# Mutating a nanobody against a DUF4262 domain-containing protein

The target was a DUF4262 domain-containing protein from Sphingomonadales.

Target sequence: MSDTETNTDAPLPGPDPQMAKAIVDHVAEHGCAVVNVPDPGVPDRSFSFSVGFEANVGQPEVLVYGLDKDLAQSIINEVFRQCRDENLELGDGQKINNLIDGYECMARMIDDPRARLTHFGLAAWYLREEQGKVLKRACQIAWPDPETRVYPWEKGCGEDIVEWQIGLYPRGGPK

Starting nanobody, numbered sequentially along the chain: QVQLQESGGGLVQAGGSLRLSCAASGNSVSTYTNGWYRQAPGKEREFVAAIEIGSYTKYADSVKGRFTISRDNAKNTVYLQMNSLKPEDTAVYYCASGGPKYWGQGTQVTVSS

Predicted starting complex, target first:
Amino acid sequence: MSDTETNTDAPLPGPDPQMAKAIVDHVAEHGCAVVNVPDPGVPDRSFSFSVGFEANVGQPEVLVYGLDKDLAQSIINEVFRQCRDENLELGDGQKINNLIDGYECMARMIDDPRARLTHFGLAAWYLREEQGKVLKRACQIAWPDPETRVYPWEKGCGEDIVEWQIGLYPRGGPK
Amino acid sequence: QVQLQESGGGLVQAGGSLRLSCAASGNSVSTYTNGWYRQAPGKEREFVAAIEIGSYTKYADSVKGRFTISRDNAKNTVYLQMNSLKPEDTAVYYCASGGPKYWGQGTQVTVSS
């Protein structure tokens, strides 16, 4: 049965009230928050995603997969600063410097709405609560194979990196 | 495939120093993450230190200021410099690569009081 549940009228599954307050307060104070999500069943793999990019700098929310959570937080905070202070615009294939010492990174758009919903739930919740908007844009900050300097969709990227850095973007390269 | 071989373990007196090495084959030590873990008898394996892409380093609180992780890409080797050793540091030390996907066989470190 197609659900005409009036998704806009049904409550989104939100965080518990204490987490909700922490996110709202952190975004209000710093402009964005970073949430780390451990990958169940794979020790030490996680992804981190932003809350507040769309609301506060008009850019897609960002996600980093497969790096240490503190490094991922540093990366996401620096992307936010570049969006805020340097007019960085996040689109598919956008190269971004100064995130990882000695390496360039690249933004890749996450076009699958299901991937956005399952990975950015708190960001979607926040945007609806703060601005009444549906989250329609998110990207992943891809990092390269440190040896070959190529990205997971390119020939020569190590299999361990392709497997560890789960790509939520379309498999071909950027358009 | 990645193969990892630890070396440099041994017996040392409290307050002493030891340098562990992890030689890797099959991938570069400049890969996205390399780390050291340890397991004392009867305890679970615990994190000690890691070095990530871009030479970002992270340490367990119990070793901060005493241990230093580094790598030499030309030798494809990761090091753990352990200073001011304590009996509590006694354990088998394991190196790991690929976000603990690949593990070495371990090297014993024993710190006598």

All structures and binding effects here are computed estimates, which only experiments could confirm.

## Round 1: Y32W

The binder's Y32, in CDR1, rested against the target's W143, I161 and W164. The Y32W variant was predicted to bind better and became the incumbent. The tryptophan kept all three partners and also reached the target's L67 and P146. Its larger ring probably covered this hydrophobic patch more completely than tyrosine could.

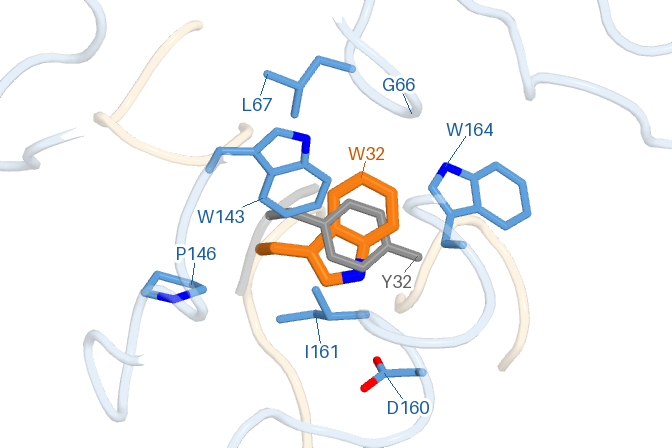
Y32W beside the target's L67, W143, P146, I161 and W164, with the old side chain gray, the new one orange and target residues blue. Dashes in these pictures mark polar contacts in a single prediction; only those that persist from model to model count as bonds in the text.

## Round 2: I53V/Y56P

In CDR2, I53 lay against the target's I100, Y103, P144 and P146, while Y56 touched the target's D68 and L71 and hydrogen-bonded to D68. The pair brought a large predicted impairment, and Y32W remained the incumbent. No reliable binding mode emerged. Valine shortens a hydrophobic contact, while proline removes the ring and constrains the backbone, so either could have been responsible.

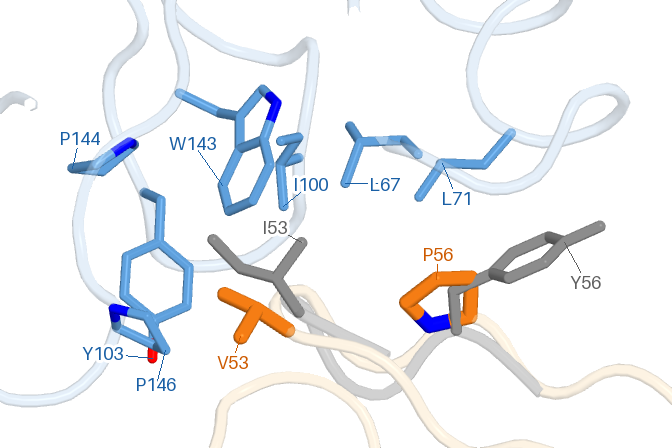
I53V/Y56P overlaid on the earlier pose, near the target's L71, I100, Y103 and P146.

## Round 3: E52R/G99F

E52 in CDR2 hydrogen-bonded to the backbone of the target's D68, despite lying close to its negative side chain. G99 in CDR3 only grazed the target's D44 and W164. This binder was expected to bind far more weakly than the incumbent and could not be placed with confidence. Arginine should relieve the charge repulsion, but any benefit may have been outweighed by the loss of that hydrogen bond or by the new phenylalanine.

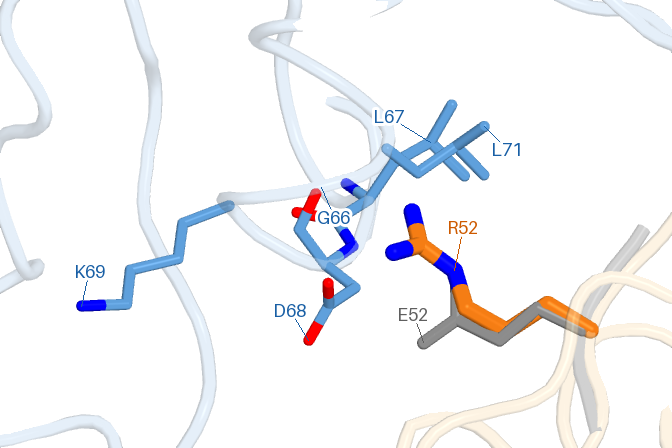
E52R overlaid on the earlier pose, near the target's L67, D68 and L71.

## Round 4: G54N

G54 in CDR2 brushed the target's I100, D101 and Y103. The computed verdict on G54N was strongly detrimental, and the model settled on no convincing complex. This single mutation suggested that the glycine mattered despite its light contacts, perhaps by allowing a tight turn or a close approach to the target's loop.

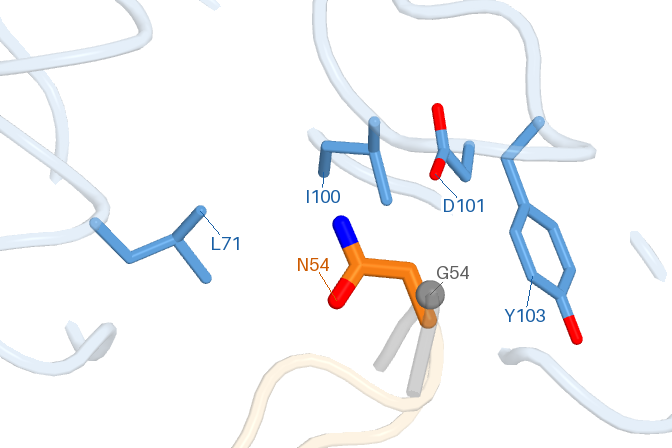
G54N overlaid on the earlier pose, near the target's I100, D101 and Y103.

## Round 5: I53T/K101L

The binder's I53 sat on the hydrophobic patch around the target's Y103, and its K101, in CDR3, formed a salt bridge with the target's E163. The double mutation was predicted to be strongly destabilizing for binding. The nanobody docked differently, with T53 hydrogen-bonded to the target's D70. L101 now lay against the target's L67, I100, Y103 and W143, with a backbone hydrogen bond to Y103. The leucine had apparently taken over part of the isoleucine's site, without making up for the original arrangement.

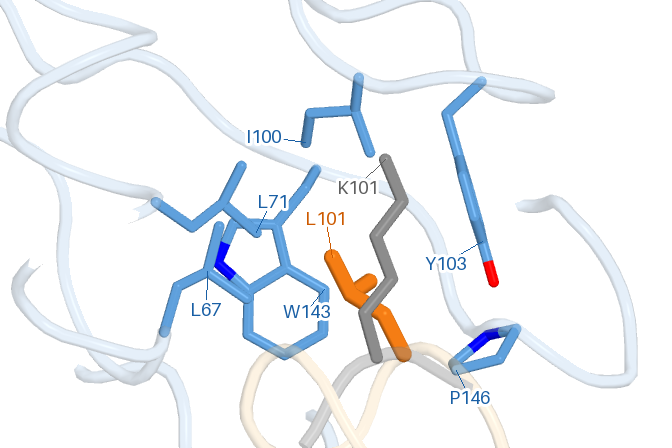
K101L near the target's L67, I100, Y103 and W143, with the old binder overlaid on the new pose.

## Round 6: I53V/Y56F

These mutations trimmed a methyl group from I53, which touched the target's I100 and Y103, and the hydroxyl from Y56, the hydrogen-bond partner of the target's D68. The variant was predicted to bind much worse, and its placement was uncertain. Both substitutions were conservative. Sharing I53V with round 2 cast suspicion on the valine, although it was not tested alone.

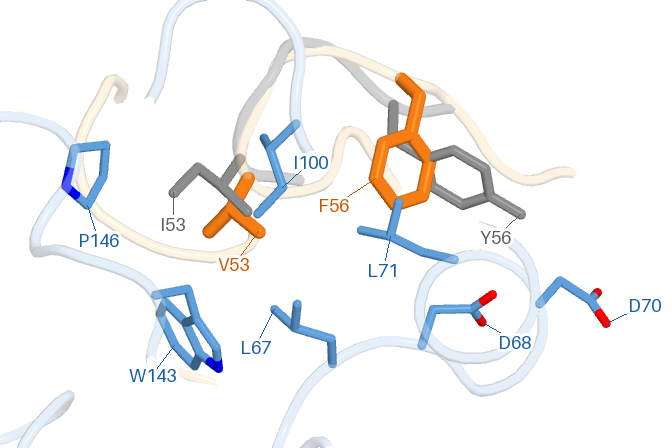
I53V/Y56F overlaid on the earlier pose, near the target's D68, L71, I100 and P146.

## Round 7: P100G

The binder's P100, in CDR3, made only glancing contact with the target's D44 and W164. P100G produced a large computed impairment. The glycine held no consistent contact, and the nanobody shifted. Over in CDR2, E52 and Y56 both lost their hydrogen bonds to the target's D68, and Y56 no longer rested against it. The proline's value probably lay in stiffening CDR3 and thereby positioning the rest of the binding surface.

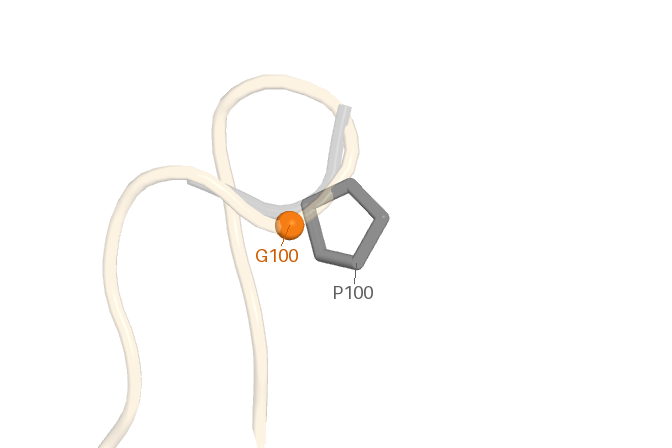
P100G with the old binder overlaid on the new pose and no target residue close enough to be drawn.

## Round 8: E52N/G54K

The binder's E52 lay against the target's D68, and G54 skimmed the target's loop at I100, D101 and Y103. Predicted binding fell far below the incumbent's, with no dependable docking. On charge alone, both changes suited this acidic surface. Losing the glycine, as in round 4, may have been enough to cancel any advantage.

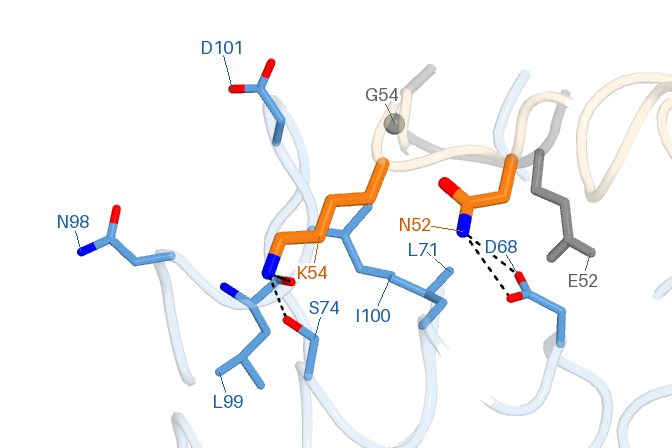
E52N/G54K near the target's D68, L71, I100 and D101.

## Round 9: G99L

The binder's G99 sat just within reach of the target's D44 and W164. Leucine here was judged highly detrimental to modelled binding, and no credible complex formed. The glycine's sparse contacts did not explain this. A branched hydrophobic side chain may have disturbed CDR3 or fitted poorly near the target's aspartate.

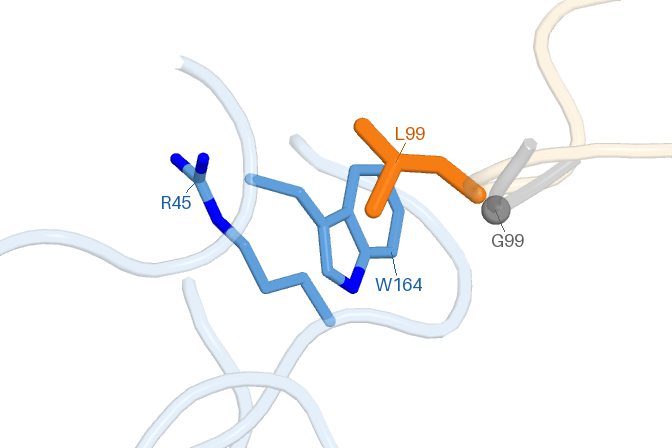
G99L overlaid on the earlier pose, near the target's R45 and W164.

## Round 10: S30R/W32V

In CDR1, S30 hydrogen-bonded to the target's D160, and W32 spanned the target's L67, W143, P146, I161 and W164. The pair was computed to destabilize binding severely and left the docking unresolved. Valine cannot cover the area of an indole ring, which seemed the likeliest cause given round 1, though the arginine could have contributed.

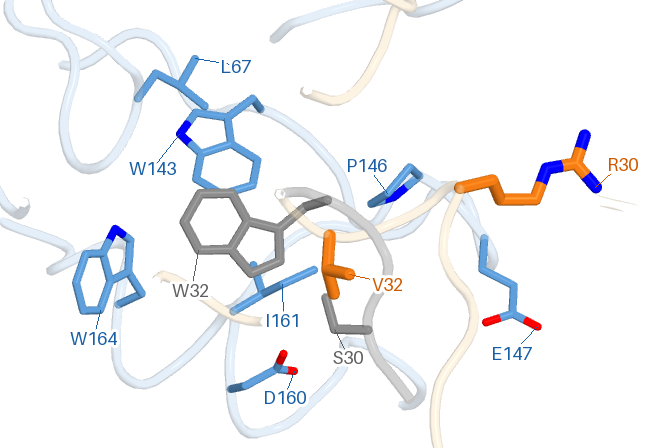
S30R/W32V overlaid on the earlier pose, near the target's W143, P146, D160, I161 and W164.

## Round 11: G54Q/K58P

The binder's G54 lightly touched the target's I100, D101 and Y103, while K58 in CDR2 formed a salt bridge with the target's D68. The variant was expected to bind far worse and had no well-defined position on the target. It again sacrificed the glycine, and proline both removed a complementary charge and may have distorted the strand leaving CDR2.

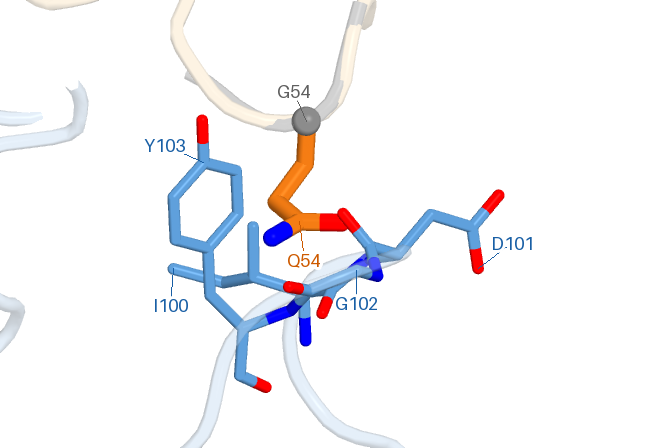
G54Q overlaid on the earlier pose, near the target's I100, D101 and Y103.

## Round 12: Y56D/G99N

The binder's Y56 leaned on the target's L71 and hydrogen-bonded to D68, while G99 lay at the fringe of the target's D44 and W164. The prediction was a major impairment, with no trustworthy complex, so Y32W was still the incumbent. Aspartate gave up the aromatic surface and would put a negative charge near the target's D68 and D70, a plausible penalty. The asparagine's share could not be separated.

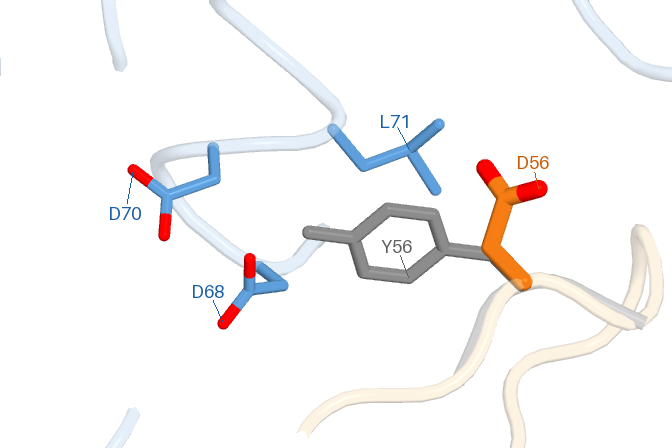
Y56D overlaid on the earlier pose, near the target's D68, D70 and L71.

## Round 13: Y56F/G99R

The binder's Y56 touched the target's D68 and L71, hydrogen-bonding to the former, and G99 had only marginal contact with the target's D44 and W164. This binder was predicted to bind more strongly than the incumbent and replaced it, carrying Y32W along.

F56 lay against the target's D70 and L71, while R99 merely grazed W164. The contacts elsewhere reorganized around the target's D160: the binder's W32 now touched it, Y102 hydrogen-bonded to it, and K101 moved its salt bridge there from E163. The binder's E52 lost its hydrogen bond to the target's D68 backbone.

The gain may have come from this adjusted fit, or from added positive charge near an acidic surface, but neither mutation could be credited alone. Evidently the tyrosine hydroxyl was dispensable here, and position 99 could accept a large side chain.

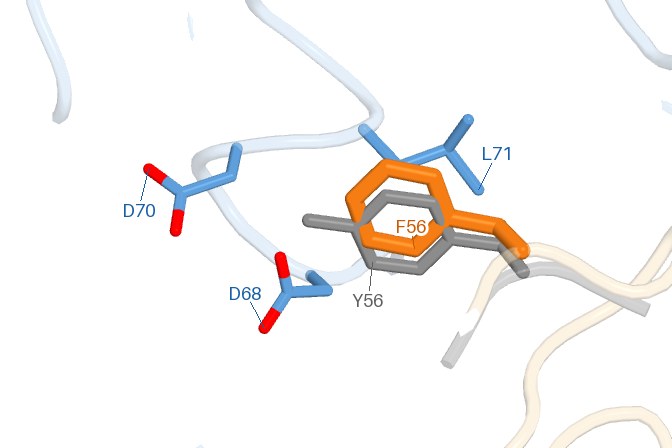
Y56F beside the target's D68, D70 and L71.

## Round 14: P100W/K101H

In the new incumbent, P100 just reached the target's D44, and K101 paired with the target's D160. The computed verdict on this pair was strongly detrimental. W100 rested against the target's D44, but H101 found no stable partner, and the binder's W32 and Y102 also lost their contacts with D160. Histidine is shorter than lysine and mostly uncharged, so it probably could not sustain the salt bridge. Removing the proline may also have loosened the loop.

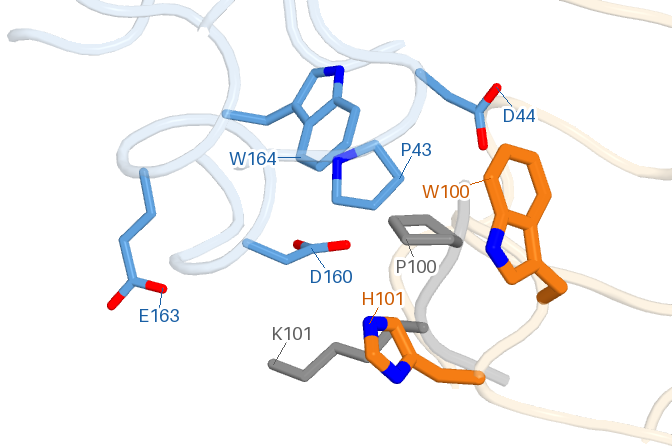
P100W/K101H near the target's D44, D160, E163 and W164.

## Round 15: F56L/K58G

The binder's F56 covered the target's D70 and L71, and K58 formed salt bridges with the target's D68 and D70. The mutations were predicted to be very destabilizing for binding, and the model found no clear way to dock the variant. Exchanging a flat ring for leucine while deleting the lysine side chain probably weakened both packing and charge pairing on this helix and the loop before it.

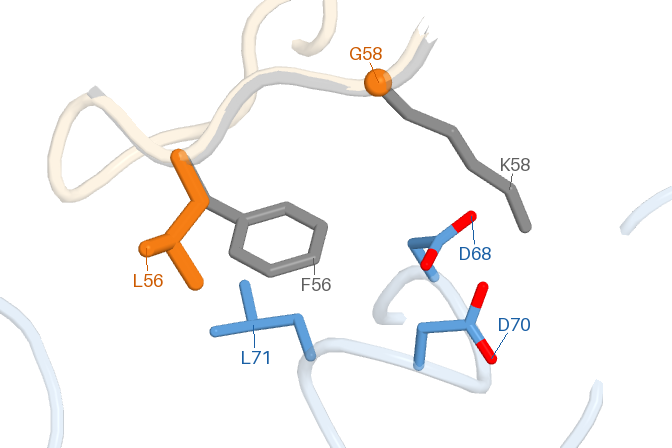
F56L/K58G overlaid on the earlier pose, near the target's D68, D70 and L71.

## Round 16: E52L/P100V

The binder's E52 still pressed against the like-charged D68 of the target, and P100 lightly touched the target's D44. The variant was expected to bind much worse, so the incumbent stood. No reliable complex was obtained. Leucine would put a nonpolar group against a carboxylate, while valine removed the proline's backbone constraint, and either might explain the loss.

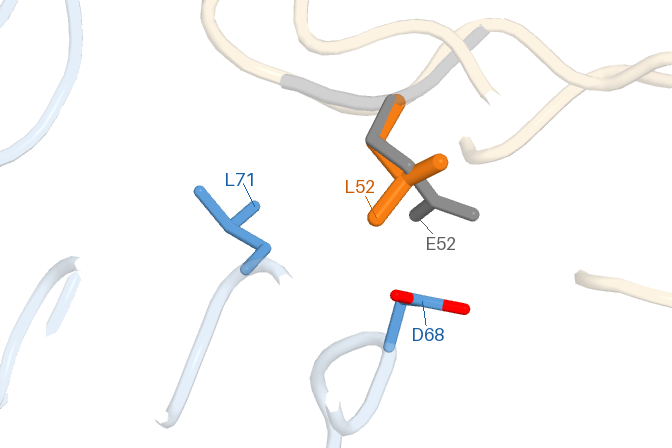
E52L overlaid on the earlier pose, near the target's D68 and L71.

## The final design

The best design was Y32W/Y56F/G99R. It was predicted to bind far better than the starting nanobody, with moderate confidence in the modelled interface.

Final sequence: QVQLQESGGGLVQAGGSLRLSCAASGNSVSTWTNGWYRQAPGKEREFVAAIEIGSFTKYADSVKGRFTISRDNAKNTVYLQMNSLKPEDTAVYYCASGRPKYWGQGTQVTVSS

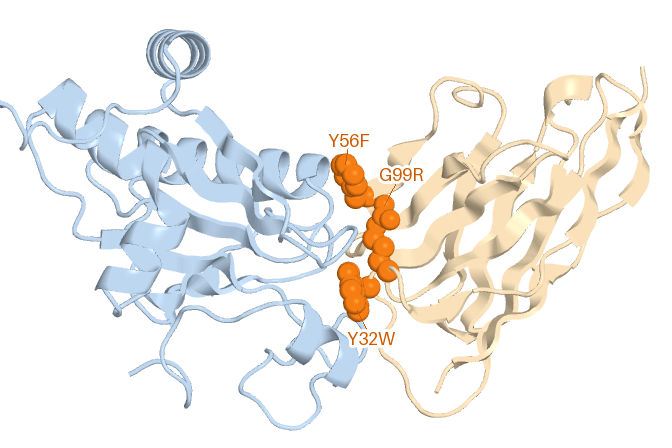
The whole final complex, with the target pale blue, the binder pale orange and the side chains that differ from the start as orange spheres.

## What the predictions favor for this target

The predictions favored hydrophobic packing flanked by partners for the target's aspartates. The clearest gain was tryptophan at binder position 32, over the target's W143, P146, I161 and W164. The best design also kept isoleucine at 53 against the target's I100, Y103 and P146, and an aromatic ring at 56 against L71.

Around these, the models favored lysine at binder position 58 for the target's D68 and D70, and at 101 for D160. The binder's Y102 and S30 added hydrogen bonds to the target's D160 and D145, respectively. Arginine at 99 was favored alongside F56, whereas leucine there fared poorly in the Y32W background.

The predictions argued against replacing the binder's G54 or P100, which probably shape their loops despite touching little. They also disfavored variants that shrank the hydrophobic side chains, removed either lysine, put an acid at 56 or replaced E52, even with its like-charged neighbor. Those last warnings came from paired mutations, so they are less certain for any single position.